Student: The target is a 2'-5' RNA ligase family protein from Microbacteriaceae: MKHMVIVAPLEPLTVGESFVVPKFPLHMTLLPPFRVECDWLELSAVVEAIADGTGCLVVDVVGQEGFGPGGGIMVSLVRATDSLLNVHLGLTEALRPLGWTAQEADYNGSGFRPHITGNNEEQVLRGQHFILGEMAIVEMLDLPTVRATYQLSGEGGPTE

The starting binder is a nanobody: QVQLVESGGGLAKPGGSLRLSCVATGTISNIIAMGWYRQAPGKDRELVAEITRRGRINYADSVKGRFTISRDDAKNAVYLQMSDLKSEDTAVYYCNIATVTGPPVGGIFEFYWGQGTRVTVSS

Predicted starting complex, target first:
Amino acid sequence: MKHMVIVAPLEPLTVGESFVVPKFPLHMTLLPPFRVECDWLELSAVVEAIADGTGCLVVDVVGQEGFGPGGGIMVSLVRATDSLLNVHLGLTEALRPLGWTAQEADYNGSGFRPHITGNNEEQVLRGQHFILGEMAIVEMLDLPTVRATYQLSGEGGPTE
Amino acid sequence: QVQLVESGGGLAKPGGSLRLSCVATGTISNIIAMGWYRQAPGKDRELVAEITRRGRINYADSVKGRFTISRDDAKNAVYLQMSDLKSEDTAVYYCNIATVTGPPVGGIFEFYWGQGTRVTVSS
């Protein structure tokens, strides 16, 4: 099985679209880069079902931090709400029996820190607020490629 | 316990048609996706077609325009109508079904495979 990431993009993505990494659209990562030992139907079915059970995601940008080796990847931190943590944990729990392995163990489970990854043209700033209505599976070969998109089930869940 | 009962395989001539059926029986949770895979001798198993609960359909490029997947939710069944069959379609065809028990976030996902049904397109 190929190397994947699951994201909530700020703008809708198109299946089959590929991007050079510095131009990848703004997104919040829900499940950091991972592998699975399952067939595509099994992966896509789990993600679609979780999207069906997930309302739109409320995003509040609360700061910035450097991620990755040496802290060279600047990201915008998002307030870690129960809704975001539940989606992340739901994905990891559903995929674990399918041979899920994380590329970076420190960023999963209790180490999950929701954030928006900028690109070479755009970044989001502290104090901005978004409602994200889509999840996507992106394959991370030479060019990140959108393999599937799923609409979330409407307005975000109850605030507070 | 869930059982998948596949039928409709067999021998066909080039240009012919077959219809594969897969019926899930037993104690079945919510079905979230159903599909068909095939494996020819000496090749990896490949997705042929899938249909999800939301009605999203995906076909392998090699079968687009020739094969049609459909489902009957009342029977917990998935079908593959194969038309304009070619020798390259010769393979064992497997049904695959995904289910969830409970709410999708925090639910229990299960996956079932059929025993396979052989399709042979004569050369």

How does it sit?

Tutor: All structures and binding effects here come from computation, not measurement. Numbering runs sequentially along each chain, without an antibody scheme.

The nanobody covers the target helix running from Trp40 to Gly53. Its Ala33 and Tyr37 meet target Leu41, while Phe109 and Phe111 in CDR3 lie on a patch including target Val46, Ala94 and Leu98. In CDR2, Arg54 and Arg56 form salt bridges with target Asp52 and Glu48, respectively. This design is our initial reference.

Student: What happens with valine in place of Ile32 and phenylalanine in place of Gly106?

Tutor: A predicted gain, and this becomes the reference. In CDR1, Val32 keeps target Ala49 but lets go of Ala45. Gly106 in CDR3 has no stable contact, whereas Phe106 lies against target Asn86, Leu89, Gly90 and Glu93. The ring plausibly buries more surface, though neither mutation is tested alone.

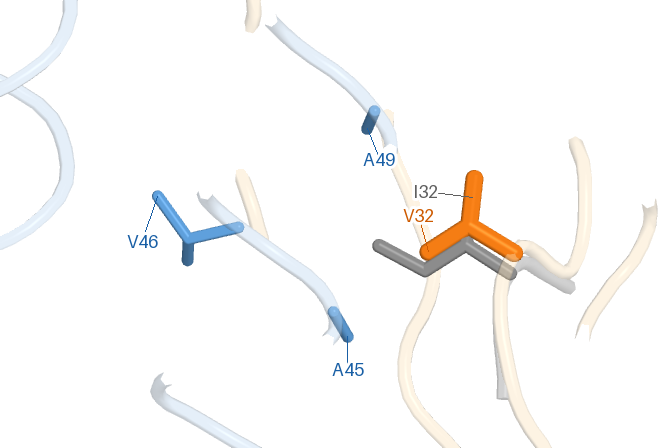
Valine (orange) in place of Ile32 (gray), with target Ala45, Val46 and Ala49 (blue). Each close-up shows one of several predicted models, with close polar atoms joined by dashes; the text goes by what most predictions agree on, which may be fewer bonds.

Student: And tryptophan in place of Glu50, with leucine in place of Asn96?

Tutor: That design is predicted to bind more weakly. Position 50 in CDR2 trades a hydrogen bond to target Trp40 for packing against Leu41 and Ala45, while position 96 touches target Leu41 either way. Binder Ala33 and Arg54 also lose contacts. The bulky tryptophan may unsettle its neighbours, but the leucine could contribute.

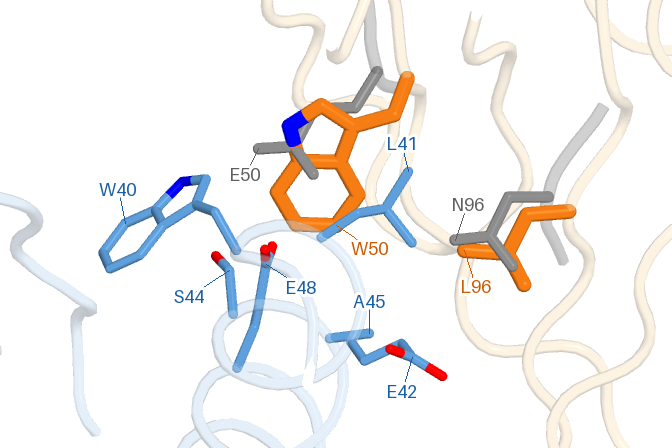
Tryptophan in place of Glu50 and leucine in place of Asn96, with target Trp40, Leu41 and Ala45.

Student: What about tyrosine in place of Arg56 and asparagine in place of Pro103?

Tutor: This is predicted to bind more tightly, so both mutations carry forward. Arg56's salt bridge to target Glu48 and hydrogen bond to Ser44 disappear, and Tyr56 only grazes target Glu48, Thr149 and Tyr150. Position 103 has no lasting contact before or after. However, binder Val32 and the Arg54 backbone now engage target Glu48, and binder Glu50 hydrogen-bonds to target Ser44, so the benefit may be indirect.

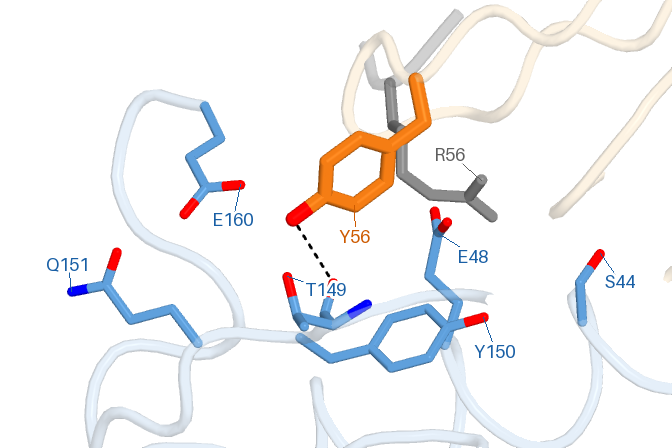
Tyrosine in place of Arg56, with target Ser44, Glu48, Thr149 and Tyr150.

Student: How about valine in place of Asn58 and threonine in place of Phe106?

Tutor: A large predicted loss. Position 58 gives up a faint contact with target Trp40. Thr106 abandons the target patch around Leu89 and Gly90, merely brushing Pro158. Threonine is probably too small to cover that surface as the ring does, although the mutations are not separated.

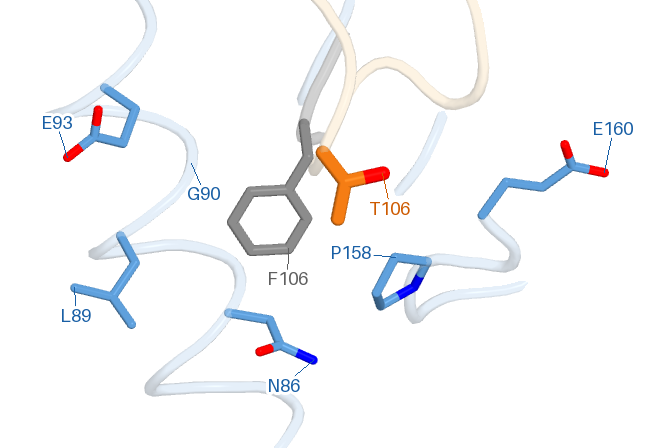
Threonine in place of Phe106, with target Asn86, Leu89, Gly90, Glu93 and Pro158.

Student: What does glutamate in place of Asn96 do?

Tutor: It brings a predicted gain and joins the reference. Glu96 keeps target Leu41 and adds packing against Glu42, but that brings negative charges together, so its own contacts do not readily explain the result. Small shifts elsewhere may compensate: binder Tyr37 hydrogen-bonds to target Glu42, binder Leu47 meets target Leu41, and the binder's Arg53 backbone bonds to target Glu48. Some contacts go, including binder Arg45's salt bridge with target Asp39.

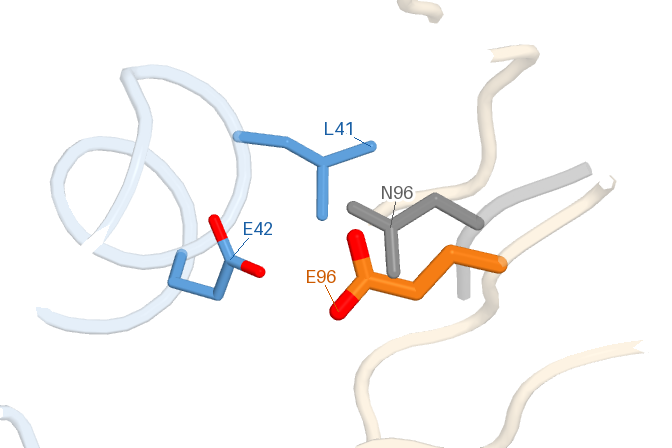
Glutamate in place of Asn96, with target Leu41 and Glu42.

Student: And leucine in place of Phe111?

Tutor: The design is predicted to bind far more weakly. Phe111 rests against target Glu42 and Leu98, while the variant has no reliable placement on the target. Leucine is still hydrophobic, which suggests that the ring's size or flat shape matters.

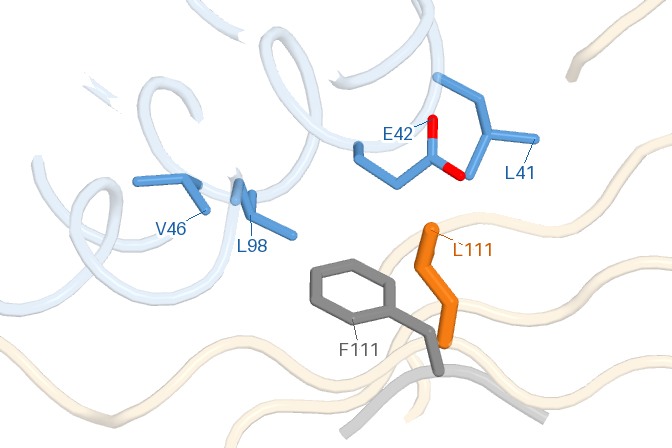
Leucine in place of Phe111, overlaid on the reference pose, with target Glu42, Val46 and Leu98.

Student: What about valine in place of Phe109?

Tutor: The predicted loss is large. Phe109 covers target Val46, Ala49 and Ala94, small nonpolar side chains that a short, branched valine probably cannot span. The variant's position is too uncertain to describe new contacts.

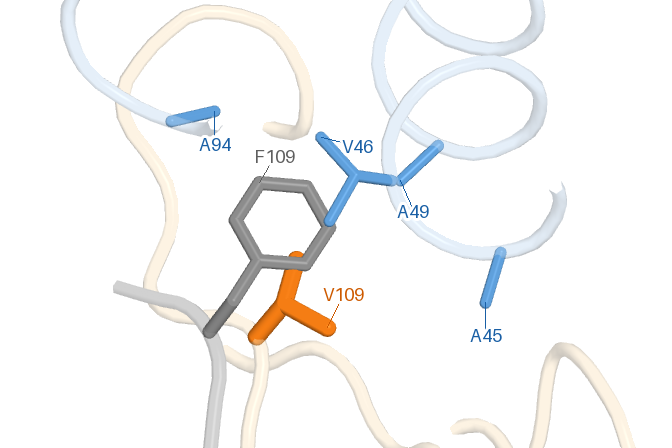
Valine in place of Phe109, with target Val46, Ala49 and Ala94.

Student: And leucine in place of Val100?

Tutor: Another large predicted loss, with no dependable binding arrangement. Val100 in CDR3 only skims target Ala49, so the contacts do not explain it. Perhaps valine helps shape the loop.

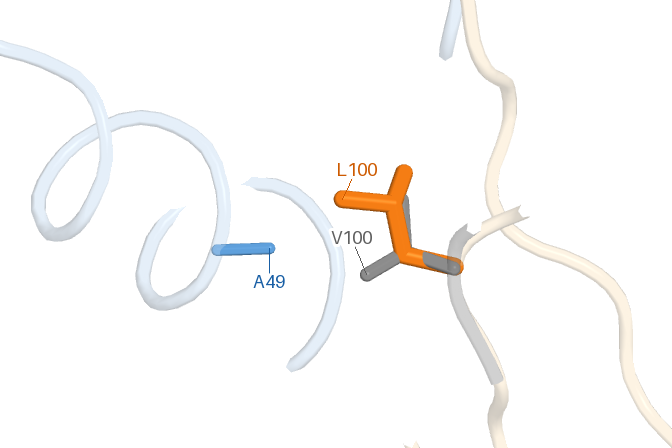
Leucine in place of Val100, overlaid on the reference pose, with target Ala49.

Student: How does proline in place of Ala33 fare?

Tutor: It is predicted to bind much more weakly. Ala33 in CDR1 sits against target Leu41, and where the variant sits is unclear. Proline restricts the backbone and removes its amide hydrogen, which could distort this stretch.

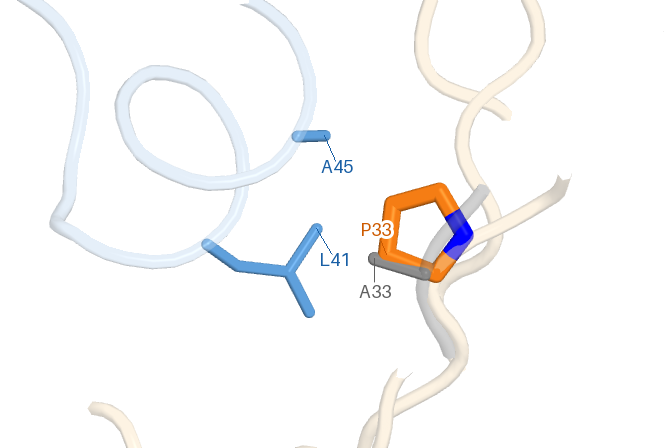
Proline in place of Ala33, overlaid on the reference pose, with target Leu41 and Ala45.

Student: What of lysine in place of Gly35 and glutamate in place of Val105?

Tutor: Together they give a large predicted loss and no trustworthy complex. Gly35 lies just within reach of target Leu41, and Val105 contacts target Gly53 and Asn86. Lysine may crowd the former site, or glutamate may bury a charge at the latter.

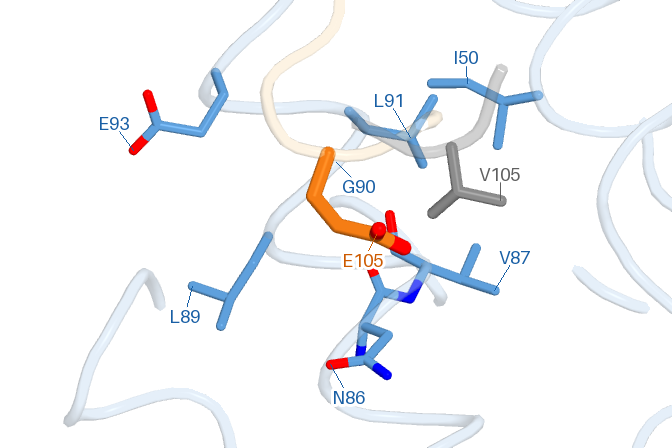
Glutamate in place of Val105, overlaid on the reference pose, with target Ile50, Asn86 and Gly90.

Student: And serine in place of Arg54?

Tutor: That is a predicted loss. Arg54 lies along target Glu48 and Tyr150, pairs with Asp52 and hydrogen-bonds to the Gln151 backbone. Serine keeps the backbone hydrogen bond to target Glu48 and bonds to it through its side chain too, but loses the rest. Arginine's reach and positive charge seem to suit this acidic stretch.

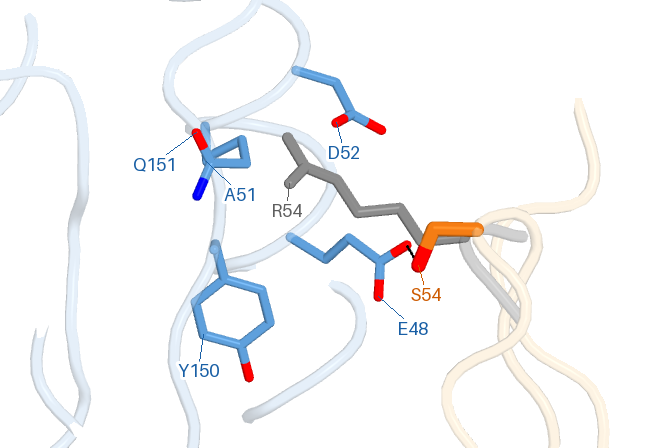
Serine in place of Arg54, with target Glu48, Asp52, Tyr150 and Gln151.

Student: What happens with leucine in place of both Phe109 and Phe111?

Tutor: This design is predicted to bind far more weakly. The reference's rings cover the target surface around Val46, Ala94 and Leu98, whereas the leucine version finds no convincing fit. As with the single mutations, smaller hydrophobic side chains appear insufficient.

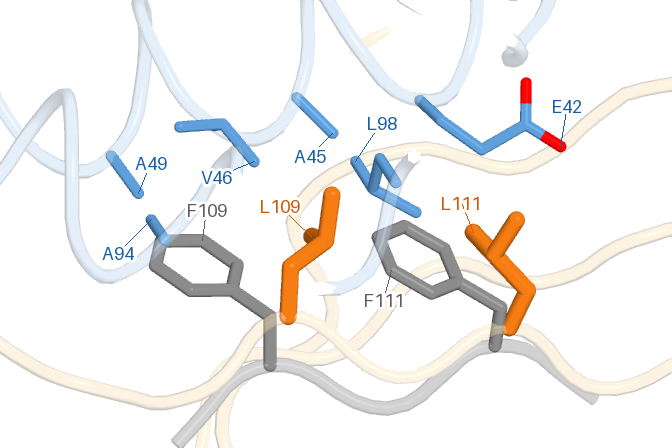
Leucine in place of Phe109 and Phe111, overlaid on the reference pose, with target Val46, Ala94 and Leu98.

Student: How about tryptophan in place of Ala33 and methionine in place of Glu96?

Tutor: The result is a large predicted loss. Both original residues touch target Leu41, and the variant's contacts cannot be assigned reliably. Tryptophan may not fit where alanine does, but methionine's share is unknown.

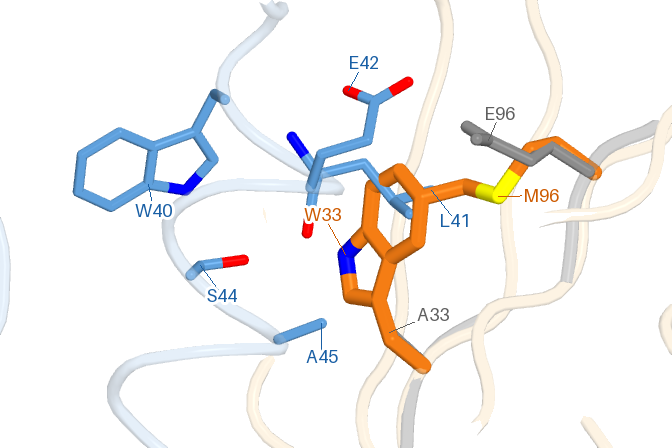
Tryptophan in place of Ala33 and methionine in place of Glu96, overlaid on the reference pose, with target Leu41 and Glu42.

Student: And isoleucine in place of Val32, with leucine in place of Pro104?

Tutor: Predicted binding is essentially unchanged, so the reference stays. Ile32 touches the same target residues as valine. Leu104 keeps proline's contacts with target Ala49 and Gly53 and adds Asp52, Gly157 and Pro158. Meanwhile, binder Leu47 and Arg54 lose some packing, which may offset the additions.

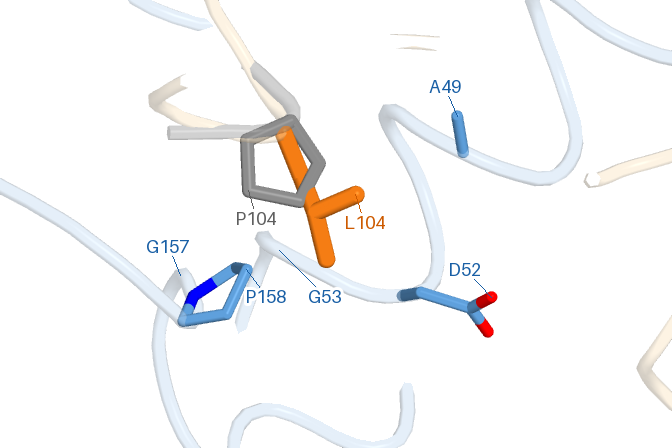
Leucine in place of Pro104, with target Ala49, Asp52, Gly53, Gly157 and Pro158.

Student: What about isoleucine in place of Met34 and tyrosine in place of Phe111?

Tutor: A large predicted loss follows, leaving the complex uncertain. Met34 hardly reaches target Leu41, while Phe111 meets target Glu42 and Leu98. Tyrosine's hydroxyl may be poorly accommodated there, or isoleucine may disturb the nanobody's own packing.

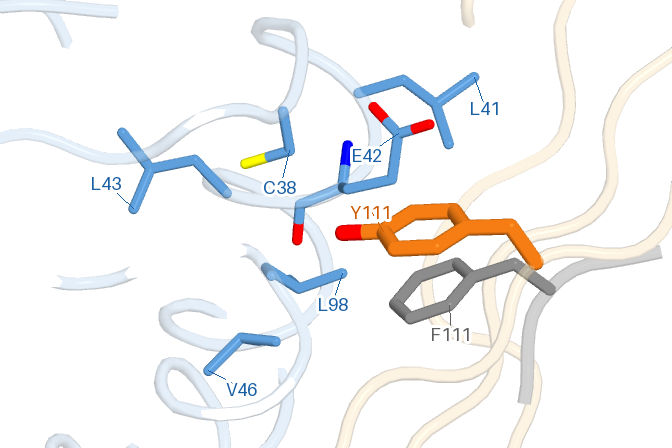
Tyrosine in place of Phe111, overlaid on the reference pose, with target Glu42, Val46 and Leu98.

Student: Which design comes out best overall?

Tutor: The one carrying Val32, Tyr56, Glu96, Asn103 and Phe106. It is predicted to bind far more tightly than the start, with a confidently modelled interface: QVQLVESGGGLAKPGGSLRLSCVATGTISNIVAMGWYRQAPGKDRELVAEITRRGYINYADSVKGRFTISRDDAKNAVYLQMSDLKSEDTAVYYCEIATVTGNPVFGIFEFYWGQGTRVTVSS

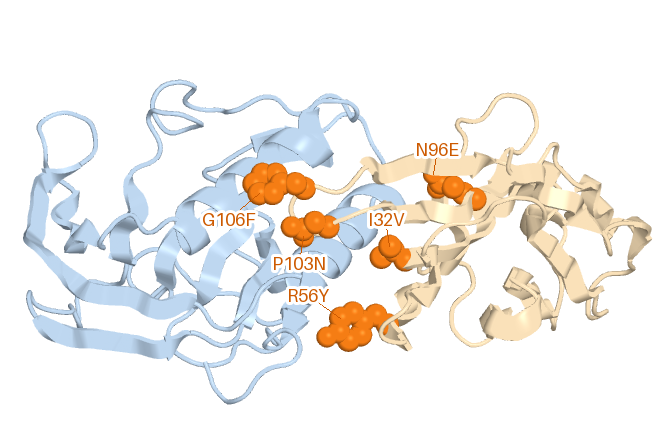
The final complex, with the target pale blue, the binder pale orange and side chains that differ from the start as orange spheres.

Student: So what does this target want from a binder?

Tutor: The predictions favor phenylalanine at binder positions 106, 109 and 111, covering the largely nonpolar target surface around Val46, Ala49, Gly90, Ala94 and Leu98. Single mutations support 109 and 111, while the case for 106 rests on paired ones.

On the polar side, they favor a long, positive Arg54 facing target Asp52. The best model also has binder Glu50 hydrogen-bonding to target Trp40 and Ser44, and binder Tyr56 against target Thr149 and Tyr150. Around target Leu41, they favor a small Ala33 and, despite the nearby like charge, Glu96.

They argue against shrinking the binder's phenylalanines or Arg54, and against proline at 33 or leucine at 100. Less certainly, since those mutations come in pairs, they discourage tryptophan at 33 or 50, new charges at 35 or 105, and tyrosine at 111.